The target is the Hpt domain-containing protein from Desulfobulbus sp.

Target sequence: MKGQTYRQTIRDHLASAYLLTEEKIDAVLPAFLDTLLAHMLRLEKNLADNDLEQLAKSGHVLKGALLNLGLHELADMAHAIEQCCATPATVPELPQQVSRLRTEIASFTRQAPRRTKQR

Starting antibody Fv, with heavy (HC) and light (LC) chains each numbered sequentially: VH: EVQLVESGGGVVQPGRSLRLSCAASGFELRYYHMHWVRQAPGKGPEWVAVIYVSGRFKHSADSVKGRFTISRDNSFNTLYLQMNSLGPEDTAVYYCARQESSYSGGIGAVYLDFWGQGTLVTVSS VL: QSVLTQPPSVSGAPGQRVTISCTGSSSKIPADTSFHWYQQLPGRAPKLLIFDNNKRPSGVPDRFSGSKSGTSASLAITGLQTEDEAYYYCQSYLFNFLEVVFGGGTKVTVL

Computed backbone of the complex, before any changes:
Amino acid sequence: MKGQTYRQTIRDHLASAYLLTEEKIDAVLPAFLDTLLAHMLRLEKNLADNDLEQLAKSGHVLKGALLNLGLHELADMAHAIEQCCATPATVPELPQQVSRLRTEIASFTRQAPRRTKQR
Amino acid sequence: EVQLVESGGGVVQPGRSLRLSCAASGFELRYYHMHWVRQAPGKGPEWVAVIYVSGRFKHSADSVKGRFTISRDNSFNTLYLQMNSLGPEDTAVYYCARQESSYSGGIGAVYLDFWGQGTLVTVSS
Amino acid sequence: QSVLTQPPSVSGAPGQRVTISCTGSSSKIPADTSFHWYQQLPGRAPKLLIFDNNKRPSGVPDRFSGSKSGTSASLAITGLQTEDEAYYYCQSYLFNFLEVVFGGGTKVTVL
């Protein structure tokens, strides 16, 4: 349910902002979802390495990728991670913030890229 | 630090096959989308194919579609290009390249931040 | 049918400024596209020079700069040096958002 809502938000954004047909959206959507997954994986790697500079950079890139797909609420979560990296007192919050974002992104990026009738 | 080393090039007759390899070091391949780009003598680069981080999605140029297959083996940190039904128009230096992205320049703003040295494929009768 | 059109060559004396244009087909390149530039020294692989229109990777001198206007881009080299003699390629992507496309390249000659 939630993962299908995110996918529909992306589809609506691509149609309205870039005037893409449903056929073209179907062709590119798997690539965009894999790209979000790649950035999420790198965000998690940088957290695990305790590399705050790279974590902030990967959070910034992920925020931009989410905005480009119309996922504003998720982009706010990525932005919050970026802000935590710049604010030493909030650094202990980073594992929770990254885990929350991973959960949301995983809800729509980890399945096979098929048009399904799941509704 | 980051290195990409292509191998498997050579001289082949038209209609034959070759398999190119690209060994990555200094980074883990599993975090990156990877590309093949070729450059014919005296010409600019021509994009050939991309494989995405999951390995489930791939896309290739119309000029090679159905003949070339990109693949990856993350456990050996290696990218591959299987080239079938080669013709003289496929003569080029083949590079593997790592994709990086900045989304400040719009959707799909991707560039190739590291390239290998290339391997020469010559298709000659 | 070039998607990205570059002049085949430009030249300048040492110390001068040269610019290289990259004109994208407005029917094939998104209006909000990004441009990236690669330098290819003789006998070498291409190397990233400018990304995201105007950003330089670490190690690229600030005499290299890029700009974008719509679906067109420009690379400027100030203080031209003999080692800048190379081919320069612009790069963007197609409307399908899956395919990277390169310009045909510009030879910079230092006189």
């Amino acid at each position: 349910m939630k993962g299908q809502t995110y996918r529909q938000t992306i589809r609506d954004h691509l149609a309205s902002a870039y005037l893409l047909t449903e056929e073209k959206i179907d062709a590119v959507l798997p690539a965009f979802l894999d790209t979000l997954l790649a950035h999420m994986l790198r965000l998690e790697k940088n957290l695990a390495d305790n590399d705050l500079e790279q974590l902030a950079k990967s959070g910034h890139v992920l925020k931009g990728a989410l905005l480009n797909l119309g996922l504003h609420e998720l982009a706010d979560m990525a932005h919050a991670i970026e802000q935590c990296c710049a604010t030493p007192a909030t650094v202990p919050e980073l594992p929770q913030q990254v885990s929350r974002l991973r959960t949301e992104i995983a809800s729509f990026t980890r399945q096979a890229p098929r048009r399904t009738k799941q509704r | 630090e980051v290195q990409l080393v292509e191998s498997g090039g050579g001289v082949v007759q038209p209609g034959r096959s070759l398999r190119l390899s690209c060994a990555a070091s200094g980074f883990e391949l599993r975090y990156y989308h990877m590309h093949w780009v070729r450059q014919a003598p005296g010409k600019g680069p021509e994009w050939v194919a991309v494989i995405y981080v999951s390995g489930r999605f791939k896309h290739s140029a119309d000029s090679v579609k159905g003949r070339f297959t990109i693949s990856r083996d993350n456990s050996f940190n290696t990218l591959y290009l299987q080239m079938n039904s080669l013709g003289p128009e496929d003569t080029a230096v083949y590079y593997c390249a790592r994709q990086e992205s900045s989304y400040s320049g719009g959707i799909g703003a991707v560039y190739l931040d590291f390239w290998g040295q290339g391997t020469l494929v010559t298709v000659s009768s | 049918q070039s998607v990205l059109t570059q002049p085949p060559s430009v030249s300048g004396a040492p110390g001068q400024r040269v610019t290289i244009s990259c004109t994208g087909s407005s029917s094939k390149i998104p209006a909000d596209t990004s441009f990236h530039w690669y330098q290819q020294l003789p006998g070498r692989a291409p190397k990233l020079l400018i990304f995201d229109n105007n950003k330089r990777p670490s190690g690229v001198p600030d005499r290299f700069s890029g700009s974008k206007s719509g679906t067109s881009a420009s690379l400027a080299i100030t203080g031209l040096q003999t080692e800048d003699e190379a081919y320069y390629y612009c790069q963007s992507y197609l409307f399908n958002f899956l395919e990277v496309v390169f310009g045909g390249g510009t030879k910079v000659t230092v006189l």

All structures and outcomes here are computed rather than measured, so real binding may differ.

## Round 1

Problem: Could you say whether HC E100->D, in CDR-H3, is favourable for binding?

Solution: It is predicted to be neutral, so the starting design remains the baseline. The shorter acid loses the salt bridge to target R42, while HC Y31 gains a backbone hydrogen bond to that arginine, perhaps compensating.

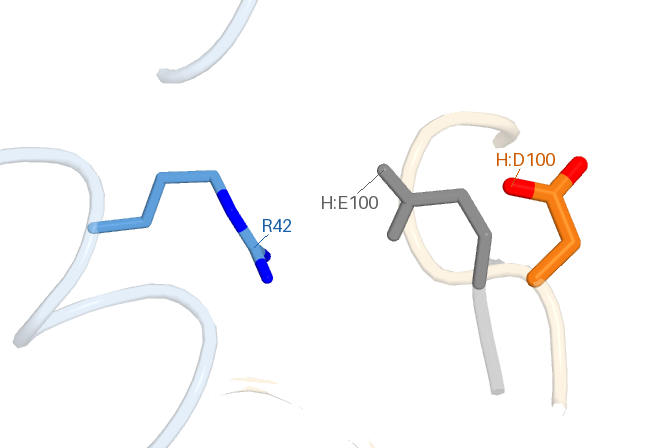
HC E100->D beside target R42, with the old side chain gray, the new one orange and target residues blue. Only one of the repeated predictions is pictured each time, with dashes for its possible hydrogen bonds; the text counts only contacts that most of the models share.

## Round 2

Problem: Rate HC Y52->N, in CDR-H2: helps, hurts, or neutral?

Solution: It hurts predicted binding badly. Tyrosine rests against target A31 and D34, a surface that asparagine may be too small to cover. The variant cannot be placed reliably, so its contacts are unknown.

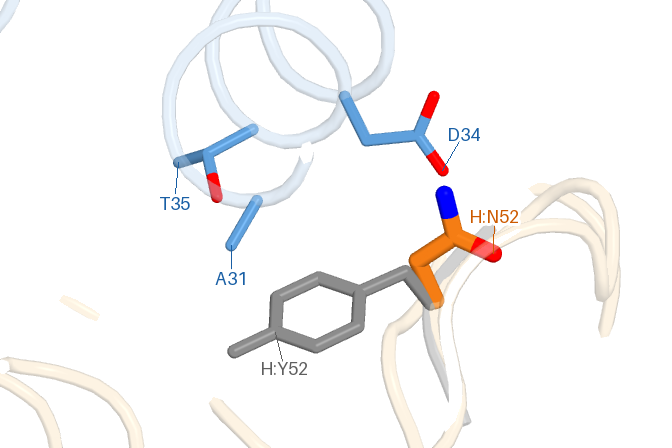
HC Y52->N, overlaid on the earlier pose, with target A31, D34 and T35.

## Round 3

Problem: Does the HC Y52->R variant hold onto the target as well as before?

Solution: No, its modelled hold is far weaker. Arginine still meets target A31 and D34, but LC D32 and F97 lose target Y18. Both replacements together suggest that the aromatic ring matters.

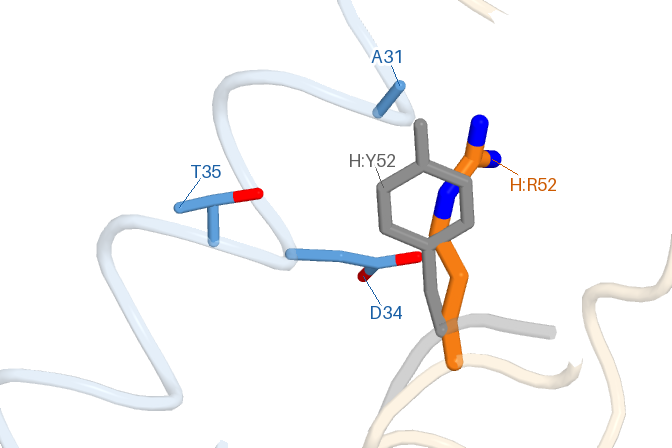
HC Y52->R with target A31, D34 and T35.

## Round 4

Problem: Claim: HC R56->L, in CDR-H2, binds better than the baseline. Agree or disagree?

Solution: Disagree; the predictions are about equal. Arginine has no lasting target contact and leucine only grazes target A112 and P113, so little seems at stake.

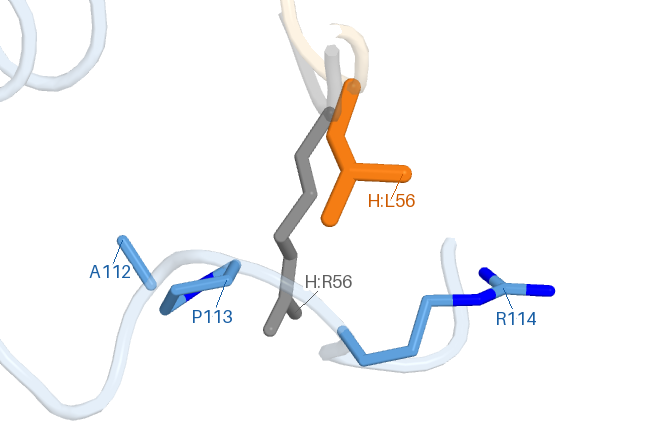
HC R56->L with target A112, P113 and R114.

## Round 5

Problem: Is HC S54->Y, in CDR-H2, a favourable replacement?

Solution: No, it is predicted to be unfavourable. Serine's hydrogen bonding to target D34 gives way to packing against target L37 and L41. Even a new salt bridge from HC R56 to that aspartate apparently cannot repay the loss.

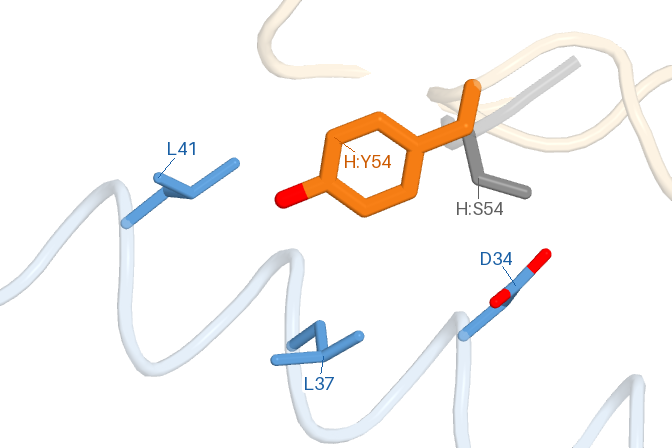
HC S54->Y with target D34, L37 and L41.

## Round 6

Problem: Does HC Y31->A, in CDR-H1, help, hurt, or neither?

Solution: Neither, by prediction. Alanine gives up the ring's contacts with target L41 and K45 but stays against target R42, adding a backbone hydrogen bond. HC E28 now meets target K45, possibly offsetting the loss.

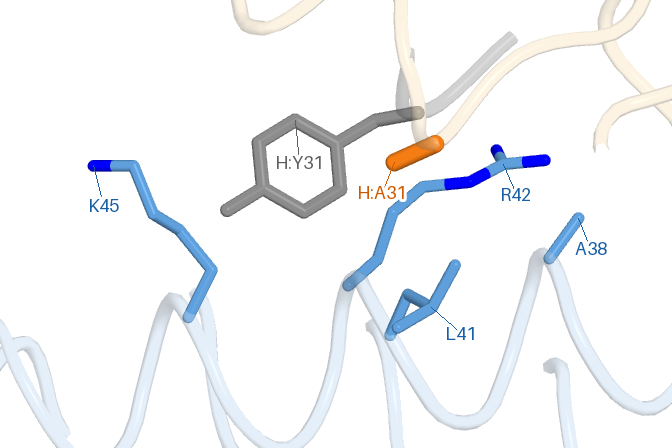
HC Y31->A with target A38, L41, R42 and K45.

## Round 7

Problem: With HC E28->L, in CDR-H1, does the antibody hold on as well?

Solution: Yes, it is expected to hold about as well. Glutamate only brushes target K45 and leucine finds no steady partner, suggesting a peripheral position.

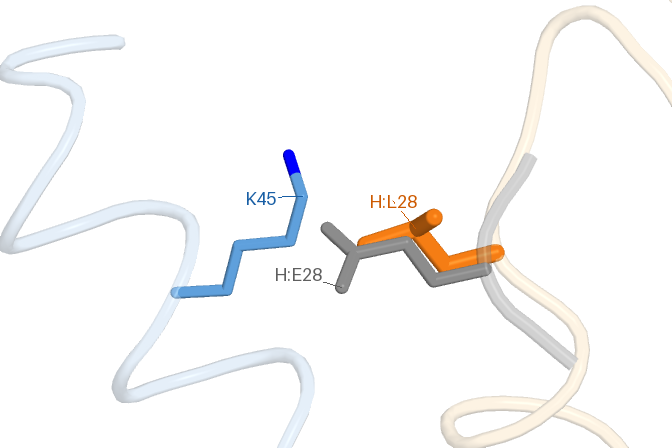
HC E28->L with target K45.

## Round 8

Problem: Claim: HC S101->N, in CDR-H3, makes a better binder. Agree or disagree?

Solution: Agree, predicted binding improves, and this becomes the baseline. Serine lightly touches target H39 and V61; asparagine just as lightly touches target T35 and H39. HC G106 loses its backbone hydrogen bond to target N68. These contacts do not explain the gain.

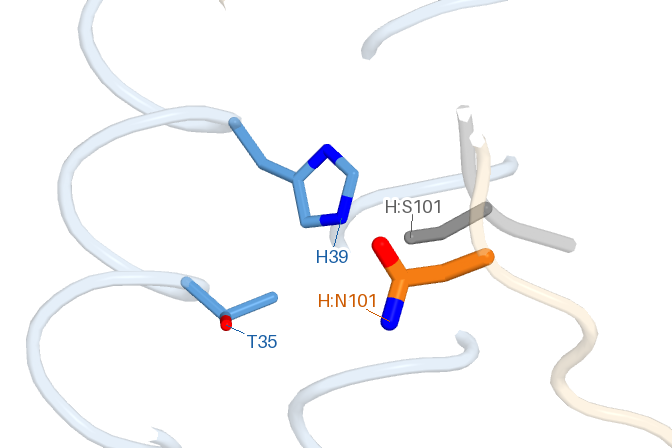
HC S101->N with target T35 and H39.

## Round 9

Problem: Would you call LC N96->E, in CDR-L3, favourable?

Solution: Yes, it is predicted to be favourable, and joins HC N101 in the baseline. Asparagine only skims target V28, whereas glutamate lies against target L20 and K24, whose positive charge may suit it. The pose shifts and LC F95 gains target Y18 and L20, so the benefit could be partly indirect.

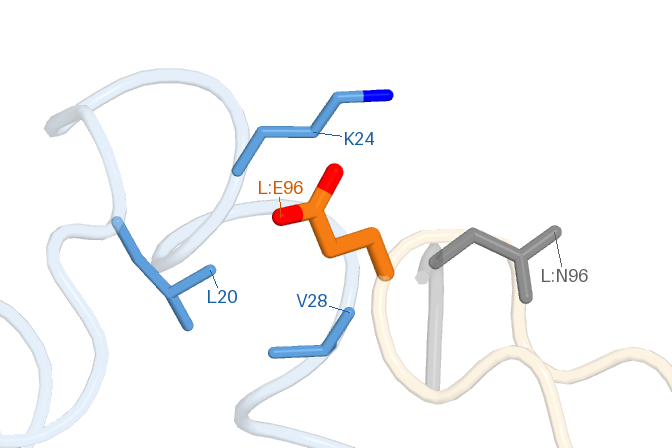
LC N96->E with target L20, K24 and V28.

## Round 10

Problem: Rate LC F95->I, in CDR-L3: helps, hurts, or neutral?

Solution: It hurts modelled binding. Phenylalanine spans target Y18, L20 and F32. Isoleucine keeps the two aromatic partners but misses the leucine, probably for lack of reach.

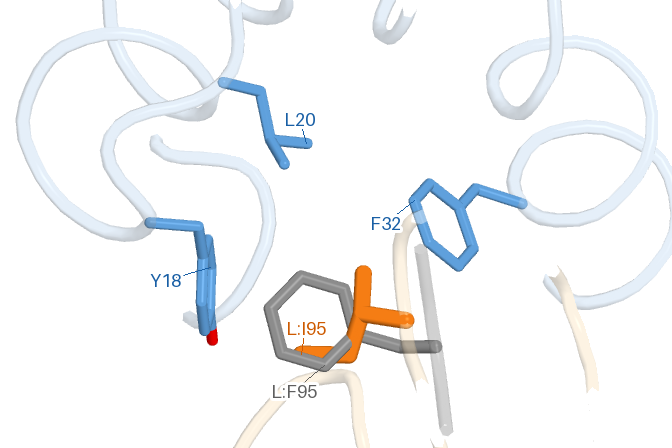
LC F95->I with target Y18, L20 and F32.

## Round 11

Problem: Does HC I107->F, in CDR-H3, preserve the hold on the target?

Solution: Yes, the predicted hold is similar, and the baseline stays. Both residues lean on target Y18, though phenylalanine loses the backbone hydrogen bond to it. Hydrophobic contact may suffice here.

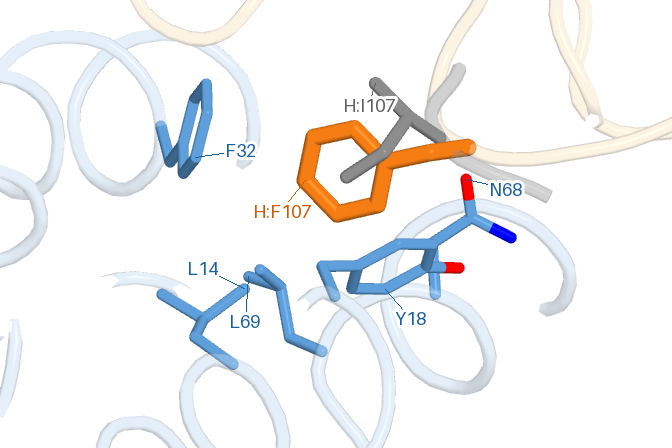
HC I107->F with target L14, Y18, F32, N68 and L69.

## Round 12

Problem: Claim: HC H33->L, in CDR-H1, beats the baseline. Agree or disagree?

Solution: Disagree; it is predicted to bind far worse. Histidine sits against target D34 and hydrogen-bonds to target T35. Leucine's nonpolar side chain scarcely reaches that threonine, and the pose shifts, suggesting a lost polar anchor.

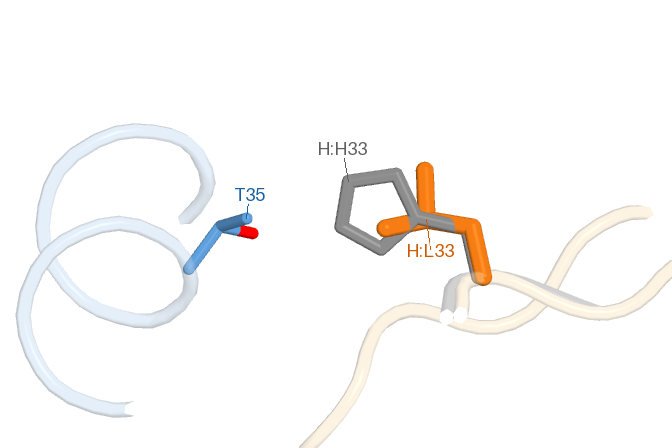
HC H33->L with target T35, the old binder overlaid on the new pose.

## Round 13

Problem: Could you say whether LC F95->L favours binding?

Solution: No, the prediction is unfavourable. Like isoleucine, leucine keeps target Y18 and F32 but loses target L20, which LC E96 also releases. Hydrophobicity alone seems insufficient without the broad ring.

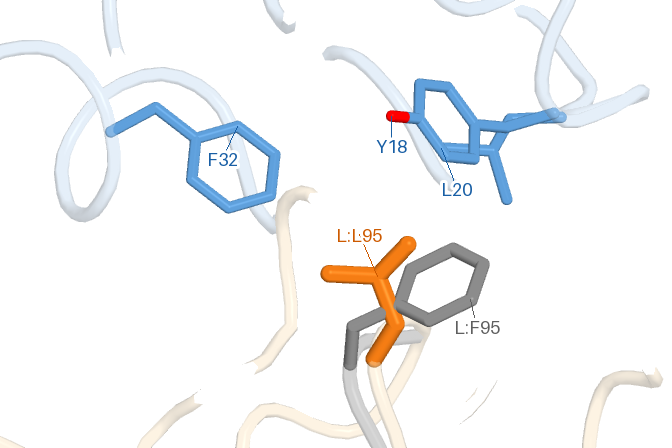
LC F95->L with target Y18, L20 and F32.

## Round 14

Problem: Is LC L98->F, in CDR-L3, helpful, harmful, or neutral?

Solution: Harmful, as modelled. Both residues contact target V28 and A31, but LC F95 loses target Y18, and LC E96 loses target L20 while gaining a salt bridge to target K24. The larger ring may displace its neighbours.

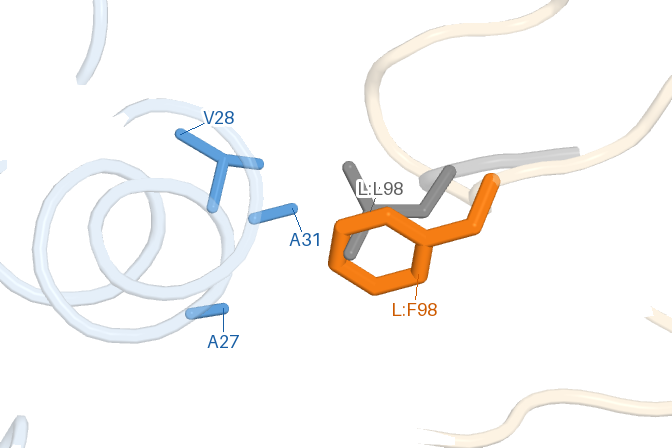
LC L98->F with target A27, V28 and A31.

## Round 15

Problem: Does the LC E96->D variant hold on as well as the baseline?

Solution: Yes, about as well in the prediction, so glutamate stays. Aspartate loses target L20 but remains against target K24 and adds a backbone hydrogen bond there. Either acid appears to suit this lysine.

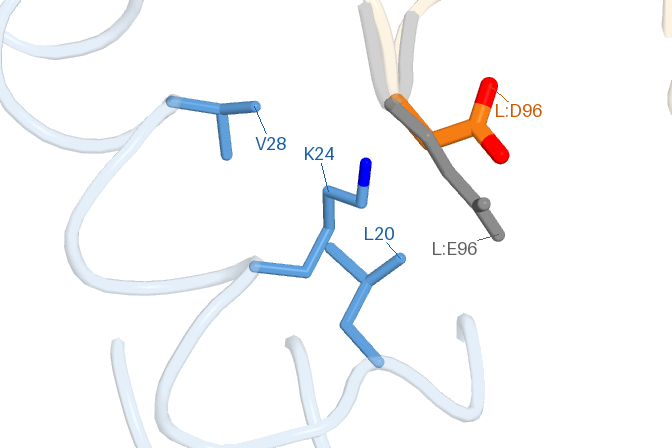
LC E96->D with target L20, K24 and V28.

## Round 16

Problem: Claim: HC H33->N binds better than the baseline. Agree or disagree?

Solution: Disagree; computed binding is about equal, and histidine stays. Asparagine loses the packing against target D34 but, unlike leucine, keeps the hydrogen bond to target T35. That bond is probably what this position needs.

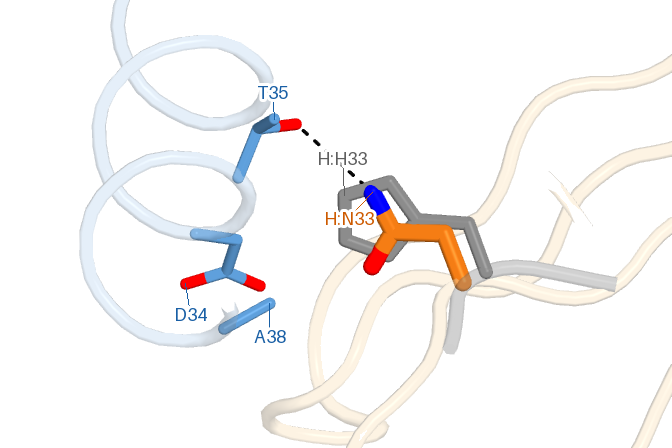
HC H33->N with target D34, T35 and A38.

## What does this target want?

The best design carries HC S101->N and LC N96->E and is predicted to bind far better than the start.

Final sequence: VH: EVQLVESGGGVVQPGRSLRLSCAASGFELRYYHMHWVRQAPGKGPEWVAVIYVSGRFKHSADSVKGRFTISRDNSFNTLYLQMNSLGPEDTAVYYCARQENSYSGGIGAVYLDFWGQGTLVTVSS VL: QSVLTQPPSVSGAPGQRVTISCTGSSSKIPADTSFHWYQQLPGRAPKLLIFDNNKRPSGVPDRFSGSKSGTSASLAITGLQTEDEAYYYCQSYLFEFLEVVFGGGTKVTVL

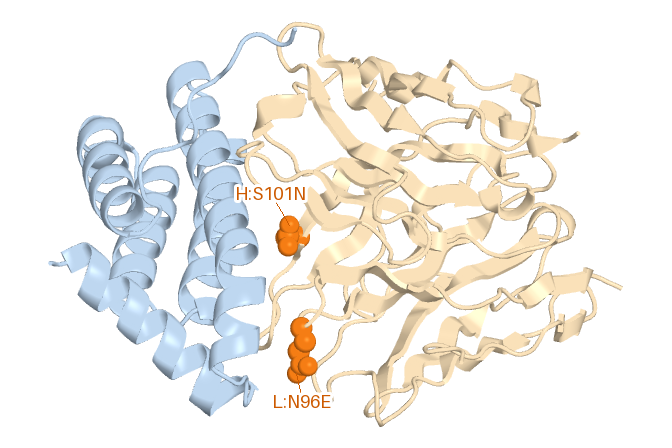
The whole final complex, with the target pale blue, the binder pale orange and side chains that differ from the start as orange spheres.

Along the target helix bearing A31, D34 and T35, the predictions favour an aromatic ring at HC 52, a small hydrogen-bonding residue at HC 54 and a polar partner for the threonine at HC 33. They also prefer asparagine to serine at HC 101, for unclear reasons. HC Y103 lies against target H39 and the V61 to N68 stretch, but no replacement tests it.

In CDR-L3, they favour phenylalanine at LC 95 across target Y18, L20 and F32, an acid at LC 96 beside target K24, and leucine at LC 98 against target V28 and A31.

HC 28, 31, 56, 100 and 107 tolerate the replacements tried, without gain. The predictions argue against removing the rings at HC 52 or LC 95, making HC 33 nonpolar, or adding bulk at HC 54 or LC 98.